The nanobody in this series covers an exposed β-strand and the face of a neighbouring helix on its target, an Asp23/Gls24 family envelope stress response protein from Bacillota. All structures and binding effects here are model predictions, so experiments could show something different.

Target sequence: MAKEFIQLPSRDSLGTINLNRSVFSTIATNVIDETENVQLFEGSKPFKGGVQTRIEDNQLWLTVPVRIQYNTNVTDICASLQNQIFESISYMTDYKPESIEIEVVGFLF

Starting nanobody: EVQLVESGGGVVQPGRSLRLSCAASGFTISDYYMHWVRQAPGKGLEWIGNISPEGNAEYNPSLKSLVTISRDDSTNTLYLQMNSLRAEDTAIYYCARLTLSYNEPNSFYWGKGTLVTVSS

This is the structural model for those sequences.
Amino acid sequence: MAKEFIQLPSRDSLGTINLNRSVFSTIATNVIDETENVQLFEGSKPFKGGVQTRIEDNQLWLTVPVRIQYNTNVTDICASLQNQIFESISYMTDYKPESIEIEVVGFLF
Amino acid sequence: EVQLVESGGGVVQPGRSLRLSCAASGFTISDYYMHWVRQAPGKGLEWIGNISPEGNAEYNPSLKSLVTISRDDSTNTLYLQMNSLRAEDTAIYYCARLTLSYNEPNSFYWGKGTLVTVSS
């Protein structure tokens, strides 16, 4: 069953902090928006685009659909992007996602 | 284990048509964007196009009128139909799954390729 948030312990030990899935998708989107030669695939209605999240058992999976500039090193760009998204989420939320997948859906000419 | 195996290549005369197949195992092909890519002798890789999980195909603008990508989910097989073949279509043709998983090193998957030679 999909959940809307990741639960973390509060720093003051008085409860839990709930991080909505949109926190993670927003961070990932911002990283992509600042990256040259990469465009986030936004989809078209009624089809959903953008960063996809799945939360199960308090673990987060992200899928990031992108178009990559033609005639660039796709593997290196995707690996770098994956690491940048992971590090940004880890730094900003103190939560480490279970998986970040980069899905190449096409190319920019 | 994930495997992609292309077939259907060979020597073919100019003007003819050819259909290539890519048999996938170890994953469900309709869960991913699947791609066809080719490499002509002495050239870099050329993206031909893809098919989405929903079954929608997209093509390199320079090839759009010459190729059709399709998929048979019951046999987990990707197809490339090529029409009006020309000498410049001589290349090794690869199918690919271009989804990079964080927890799998080198998780872009390519087939071994199938050679198409267009020759009189």

Numbering runs sequentially along each chain and follows no antibody scheme. At the start, the binder's CDR3 pairs backbone to backbone with target Ile100, Ile102 and Val104, and lays side chains along the helix from target Val74 to Phe86. CDR1 and CDR2 meet the strand around target Val105, while the framework touches target Tyr70, Phe107 and Phe109. Every edit is in the binder, and each variant is built on and compared with the current lead, the best design up to that point.

### Variant 1: Phe108→Asn

Binder Phe108, in CDR3, rests against Val74, Thr75 and Cys78 of the target helix. With Asn here, the nanobody is predicted to bind much worse, and the starting design remains the current lead. No reliable binding arrangement emerges, so there are no new contacts to inspect. A small polar amide is probably a poor substitute for a ring on this largely nonpolar patch.

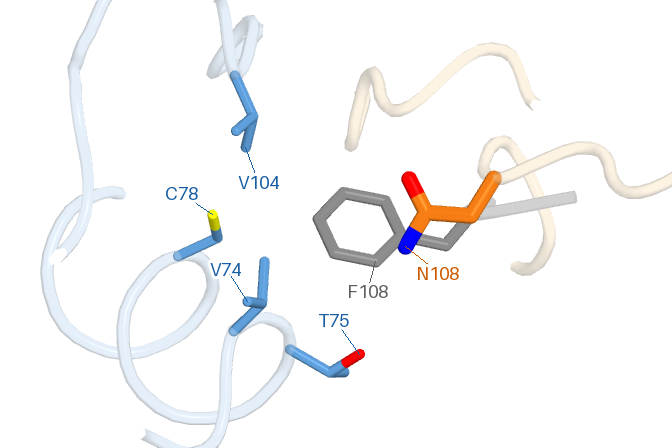
Phe108→Asn, with the old side chain in gray, the new one in orange, and target Val74, Thr75, Cys78 and Val104 in blue. Here and below, any dashes link polar atoms that lie close in one sampled model; the text counts only contacts that most of the models share.

### Variant 2: Ser101→Val + Tyr102→Met

In CDR3, Ser101 only grazes target Gln82, Ile100 and Glu101. Binder Tyr102 lies against target Gln82, Phe86 and Ile100, and shares a backbone hydrogen bond with the last of these. The variant is expected to be a stronger binder and becomes the current lead.

Val101 now sits against target Glu101, while Met102 keeps the tyrosine's contacts and adds target Ser99. Valine generally favors strand geometry, and flexible methionine may settle more easily between helix and strand. Either edit, or both, could account for the gain.

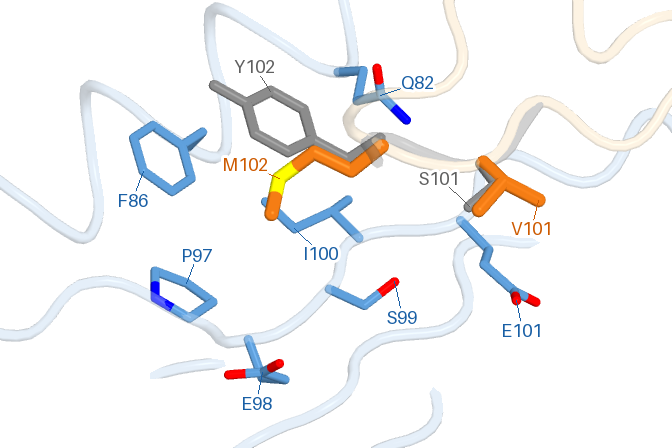
Ser101→Val + Tyr102→Met, with target Gln82, Phe86 and Pro97 through Glu101.

### Variant 3: Leu100→Met

Binder Leu100 in CDR3 touches target Cys78, Ala79 and Gln82, and its backbone hydrogen-bonds to target Gln82 and Ile102. The Met version is predicted to bind better, so this edit is carried forward too. Both hydrogen bonds persist, and the side chain now contacts target Thr75, Cys78 and Ala79. The longer, unbranched chain seems to reach along the helix while staying hydrophobic.

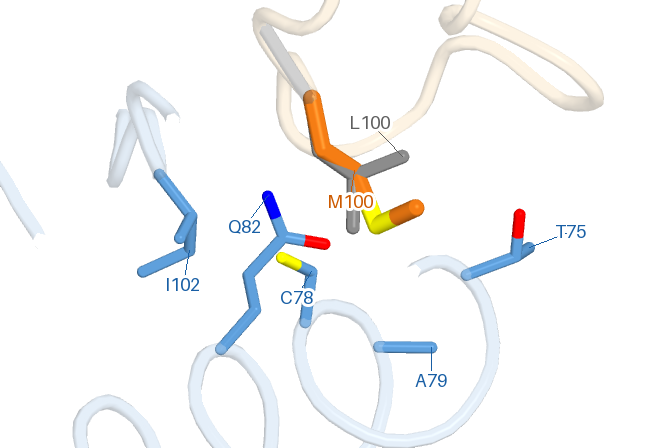
Leu100→Met beside target Thr75, Cys78, Ala79, Gln82 and Ile102.

### Variant 4: His35→Tyr

In the current lead, His35 of CDR1 leans on target Val104 and hydrogen-bonds to its backbone. Tyr is expected to make a much weaker binder and is not kept.

The new side chain looks well connected, bonding to the backbone of target Val104, Val105 and Gly106 and touching Val104 and Phe107. However, binder Trp47 loses its backbone hydrogen bond to target Tyr70. One reading is that the larger ring fits only by shifting the neighbouring framework, a cost its own contacts do not repay.

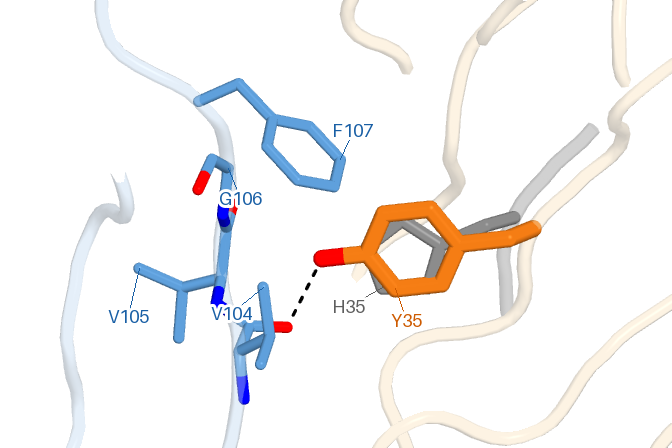
His35→Tyr next to target Val104, Val105, Gly106 and Phe107.

### Variant 5: Tyr33→Ile + Glu54→Asp

Tyr33 in CDR1 covers target Glu103 and Val105, and Glu54 in CDR2 has an on-and-off contact with target Phe47. The double variant is predicted to bind far worse, leaving the current lead unchanged.

Ile33 retains the tyrosine's partners, Asp54 just brushes target Pro46, and binder Thr99 comes away from target Glu103. A branched side chain may cover the strand less well than a flat ring, although the effects of the two edits cannot be separated.

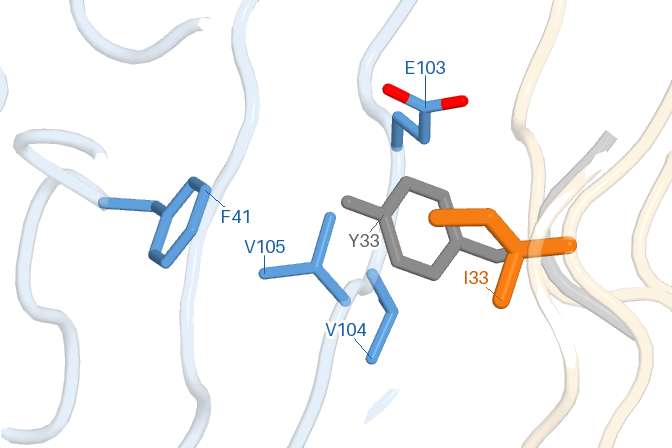
Tyr33→Ile with target Phe41, Glu103, Val104 and Val105.

### Variant 6: Asn56→Asp

Asn56 in CDR2 makes only glancing contact with target Phe47. With Asp, the nanobody is predicted to bind about as well as before, and the edit is not adopted. Asp56 is at the limit of contact with target Lys45. The charges are complementary, but such a loose encounter at the rim probably contributes little.

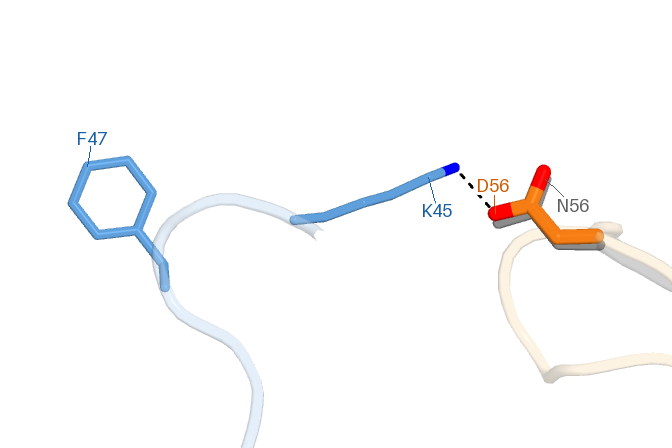
Asn56→Asp near target Lys45 and Phe47.

### Variant 7: Phe108→Leu

This edit puts an aliphatic side chain where the binder's ring meets target Val74, Thr75 and Cys78. The result is expected to be a weaker binder, so Phe stays. Leu108 still touches target Val74 and Thr75 but no longer reaches Cys78. The predicted loss is smaller than with Asn, suggesting that hydrophobic character does part of the job and the ring's size and shape do the rest.

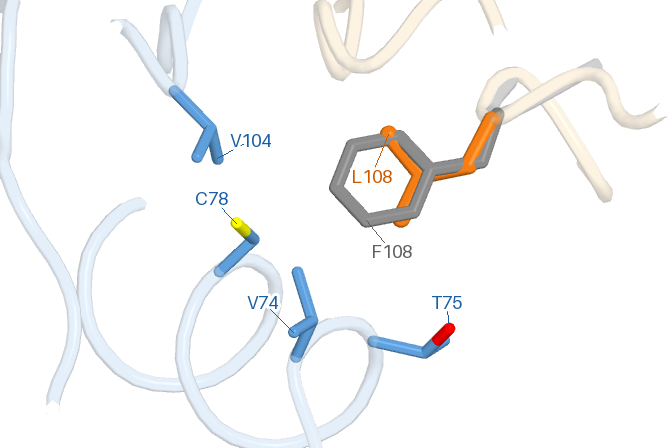
Phe108→Leu with target Val74, Thr75, Cys78 and Val104.

### Variant 8: Phe108→Tyr

Here the binder's ring on target Val74, Thr75 and Cys78 acquires a hydroxyl group. This variant is predicted to bind much worse and is set aside. Of those target residues, Tyr108 contacts only Val74, and binder His35 shifts its packing from target Val104 to Val105. The hydroxyl may lack room or a hydrogen-bond partner, displacing the ring. Taken with Asn and Leu, this points to a site that prefers a wholly nonpolar occupant.

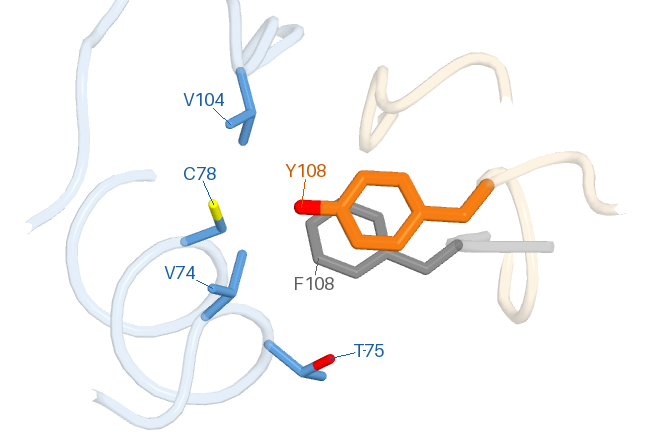
Phe108→Tyr beside target Val74, Thr75, Cys78 and Val104.

### Variant 9: Met100→Gln + Met102→Ser

Binder Met100 lies on target Thr75, Cys78 and Ala79, and binder Met102 on target Gln82, Phe86, Ser99 and Ile100. Both also pair with the target strand through their backbones. Replacing them is expected to give a far weaker binder, and both methionines are retained.

The complex cannot be modelled with confidence. Gln is close to Met in length but polar, and Ser is both polar and short, so lost hydrophobic coverage is a plausible cause. How much each edit contributes is unknown.

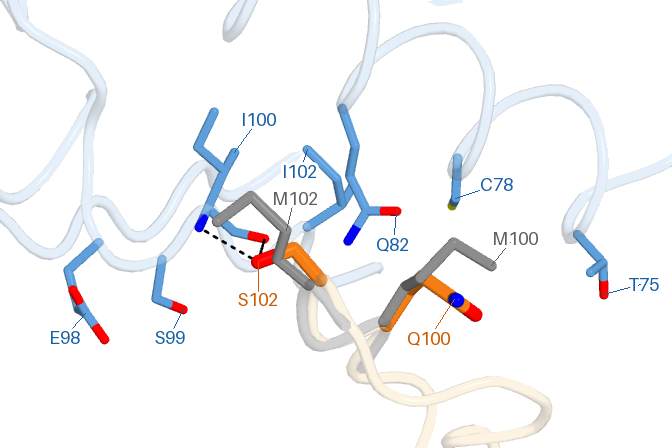
Met100→Gln + Met102→Ser, with target residues including Thr75, Cys78, Gln82, Ile100 and Ile102.

### Variant 10: His35→Gln + Asn56→Leu

Binder His35 contacts target Val104 through both packing and a hydrogen bond, whereas binder Asn56 hardly reaches target Phe47. With both edits, the nanobody is predicted to bind much worse, and neither is kept.

Gln35 preserves the hydrogen bond but loses the packing. Leu56 settles against target Phe47, and binder Trp47 picks up contact with target Tyr70. A flexible amide may not fill the space as histidine's ring does, but a penalty from Leu56 cannot be excluded.

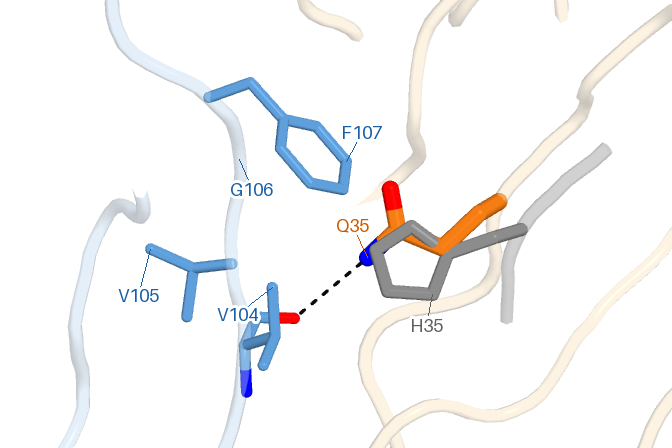
His35→Gln alongside target Val104 through Phe107.

### Variant 11: Tyr33→Met + His35→Thr

Both CDR1 residues face the target strand, Tyr33 at target Glu103 and Val105, and His35 at target Val104. The combination is expected to be a much weaker binder, so the current lead stands. Its placement on the target is too uncertain to assign contacts. Removing both rings may leave CDR1 poorly matched to the strand, though this variant isolates neither edit.

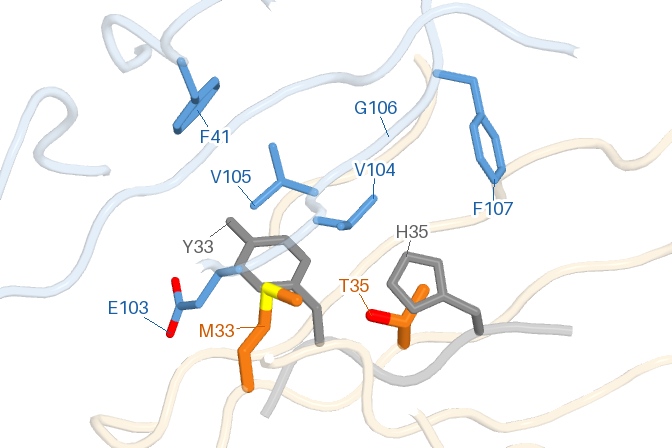
Tyr33→Met + His35→Thr, with target Phe41 and Glu103 through Phe107.

### Variant 12: His35→Val

This time binder His35, which touches target Val104 and bonds to its backbone, is changed alone. The Val variant is predicted to bind far worse and is dropped. It yields no dependable structure of the complex, but valine is shorter and its side chain cannot hydrogen-bond. Since Tyr makes the bond and also fares badly, the position probably needs histidine's shape as well as its polarity.

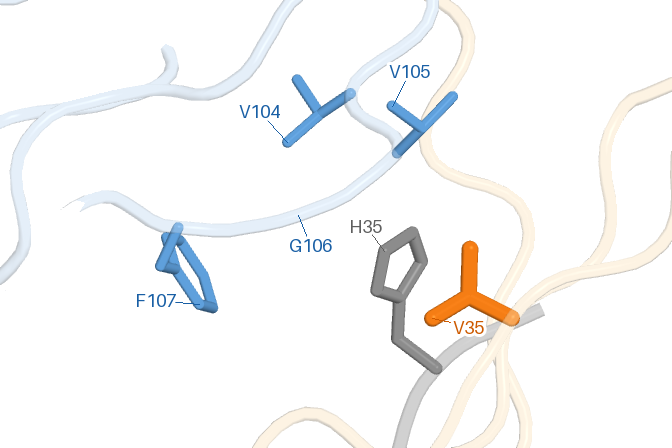
His35→Val with target Val104, Val105, Gly106 and Phe107.

### Variant 13: Ser107→Asp

Ser107 in CDR3 has no consistent contact with the target. With Asp in its place, the nanobody is expected to be a stronger binder, and it becomes the current lead.

Asp107 itself only skims target Thr75. Further away, binder Tyr33 gains contact with target Phe41 and a backbone hydrogen bond to target Glu103, while binder His35 moves its packing from target Val104 to Val105. The new residue's own contacts do not explain the gain. It may influence the shape of CDR3 and hence how the whole nanobody sits.

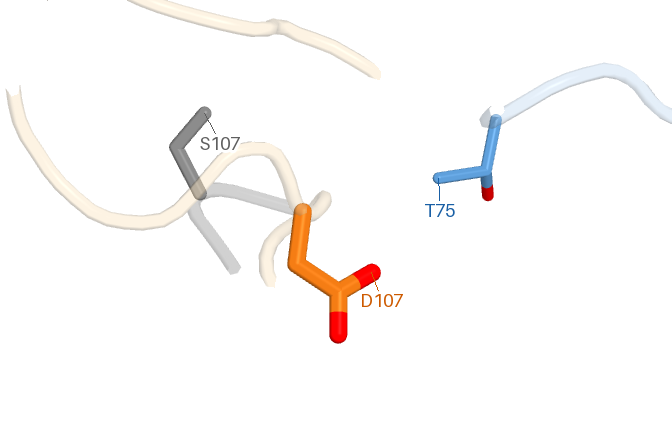
Ser107→Asp near target Thr75.

### Variant 14: Met100→Asp

Binder Met100 spans target Thr75, Cys78 and Ala79, with its backbone bonded to target Gln82 and Ile102. The Asp variant is predicted to bind much worse and goes no further. No convincing bound structure is obtained. Burying a short, charged side chain where Leu and Met both fit would probably strip water from the carboxylate and leave the helix poorly covered.

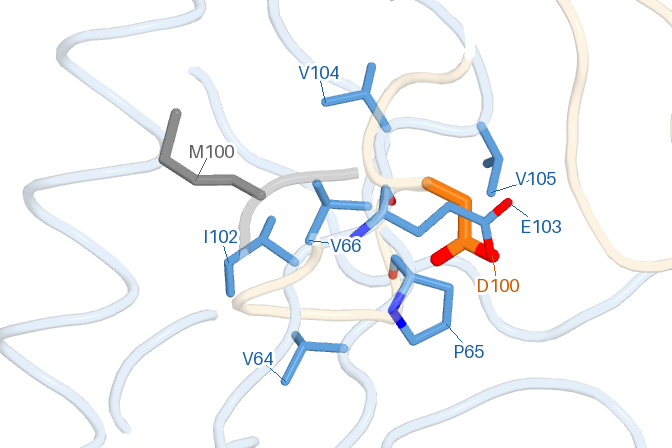
Met100→Asp, laid onto the earlier design's pose, with target Val64 through Val66 and Ile102 through Val105.

### Variant 15: Tyr33→Met + Glu58→Leu

Binder Tyr33 now touches target Phe41, Glu103 and Val105 and has a backbone hydrogen bond to Glu103. Glu58 in CDR2 forms a salt bridge with target Arg67. A far weaker binder is expected from this pair, which is not carried forward.

Met33 keeps only the packing against target Glu103 and Val105, and Leu58 trades the salt bridge for contact with target Phe47. Framework contacts also rearrange. For example, binder Leu45 gains a backbone hydrogen bond to target Tyr70, while binder Pro61 leaves target Phe109. Losing the ring and losing the charge pair could both contribute.

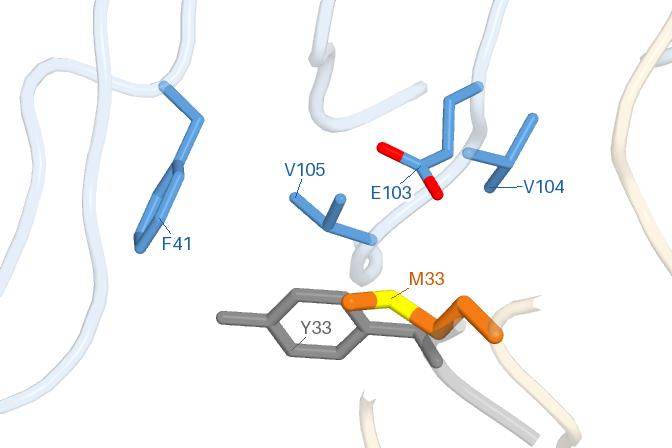
Tyr33→Met beside target Phe41, Glu103, Val104 and Val105.

### Variant 16: Tyr33→Asn

Here the only change is to the binder's ring over target Phe41, Glu103 and Val105. The nanobody is predicted to bind worse, so Tyr remains. Asn33 hydrogen-bonds to target Glu103 and touches Val105 but does not reach Phe41, and binder Trp47 loses its packing against target Tyr70. The polar contact seems to compensate only partly for the broad aromatic surface.

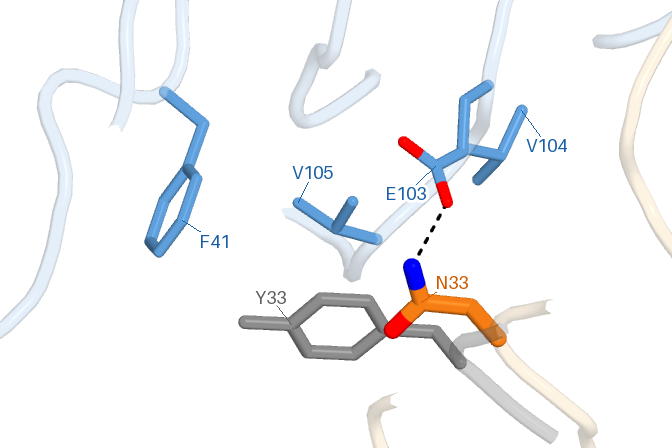
Tyr33→Asn with target Phe41 and Glu103 through Val105.

### Variant 17: Glu54→Lys

In the current lead, binder Glu54 has no lasting partner on the target. After the charge reversal, predicted binding is essentially unchanged, and Glu is kept. Lys54 does lie against target Phe47, but that contact brings no evident benefit, presumably because it is peripheral and exposed to solvent.

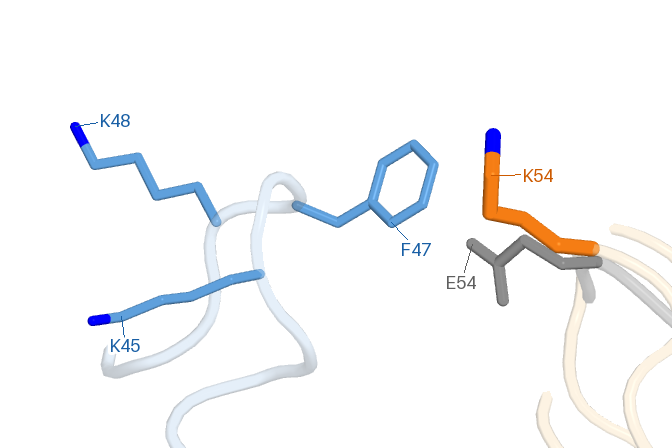
Glu54→Lys near target Lys45, Phe47 and Lys48.

### Variant 18: Glu58→Lys

The same reversal is made at binder Glu58, the salt-bridge partner of target Arg67. This variant is expected to be a weaker binder and does not replace the current lead. Lys58 puts a positive charge near the arginine, and among other shifts, binder Tyr33 loses its contact with target Phe41 and its backbone bond to target Glu103. Turning attraction into repulsion is the likeliest explanation.

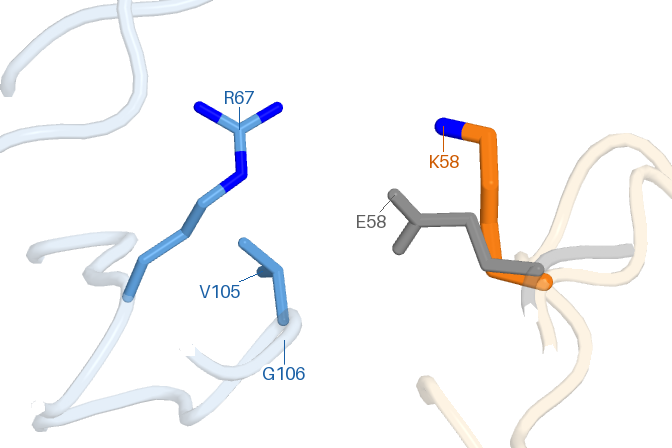
Glu58→Lys with target Arg67, Val105 and Gly106.

### The final design and what the target favors

The best design overall is variant 13, which carries Leu100→Met + Ser101→Val + Tyr102→Met + Ser107→Asp. It is predicted to bind much better than the starting nanobody, and its interface is modelled with confidence.

Final nanobody: EVQLVESGGGVVQPGRSLRLSCAASGFTISDYYMHWVRQAPGKGLEWIGNISPEGNAEYNPSLKSLVTISRDDSTNTLYLQMNSLRAEDTAIYYCARLTMVMNEPNDFYWGKGTLVTVSS

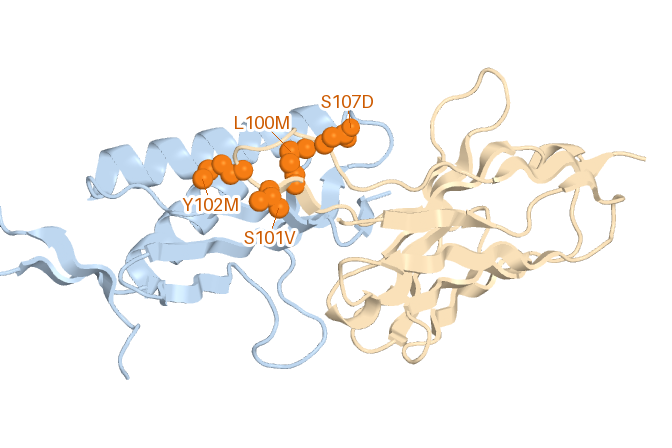
The whole final complex, with the target in pale blue, the binder in pale orange and the side chains that differ from the start as orange spheres.

The predictions favor a CDR3 that pairs its backbone with target Ile100, Ile102 and Val104 while covering the helix with nonpolar side chains. Among the residues tried, Met is preferred at binder position 100 and Phe at 108. Binder Val101 and Met102 are favored as a pair, and Asp107 appears to help indirectly.

Further along the strand, the predictions favor the broad ring of binder Tyr33, the compact hydrogen-bonding ring of His35, and an acidic Glu58 opposite target Arg67. Framework Trp47, Asn60 and Pro61 complete the modelled interface around target Tyr70, Phe107 and Phe109, though no variant tests them. At the rim, the single edits at binder positions 54 and 56 make little predicted difference.

They disfavor a negative charge at binder position 100, a polar group or smaller side chain at 108, a positive charge at 58, loss of the ring at 33, and every variant tried that replaces His35. Extra contacts alone are a poor guide to predicted binding here, so check also what an edit does to the contacts around it.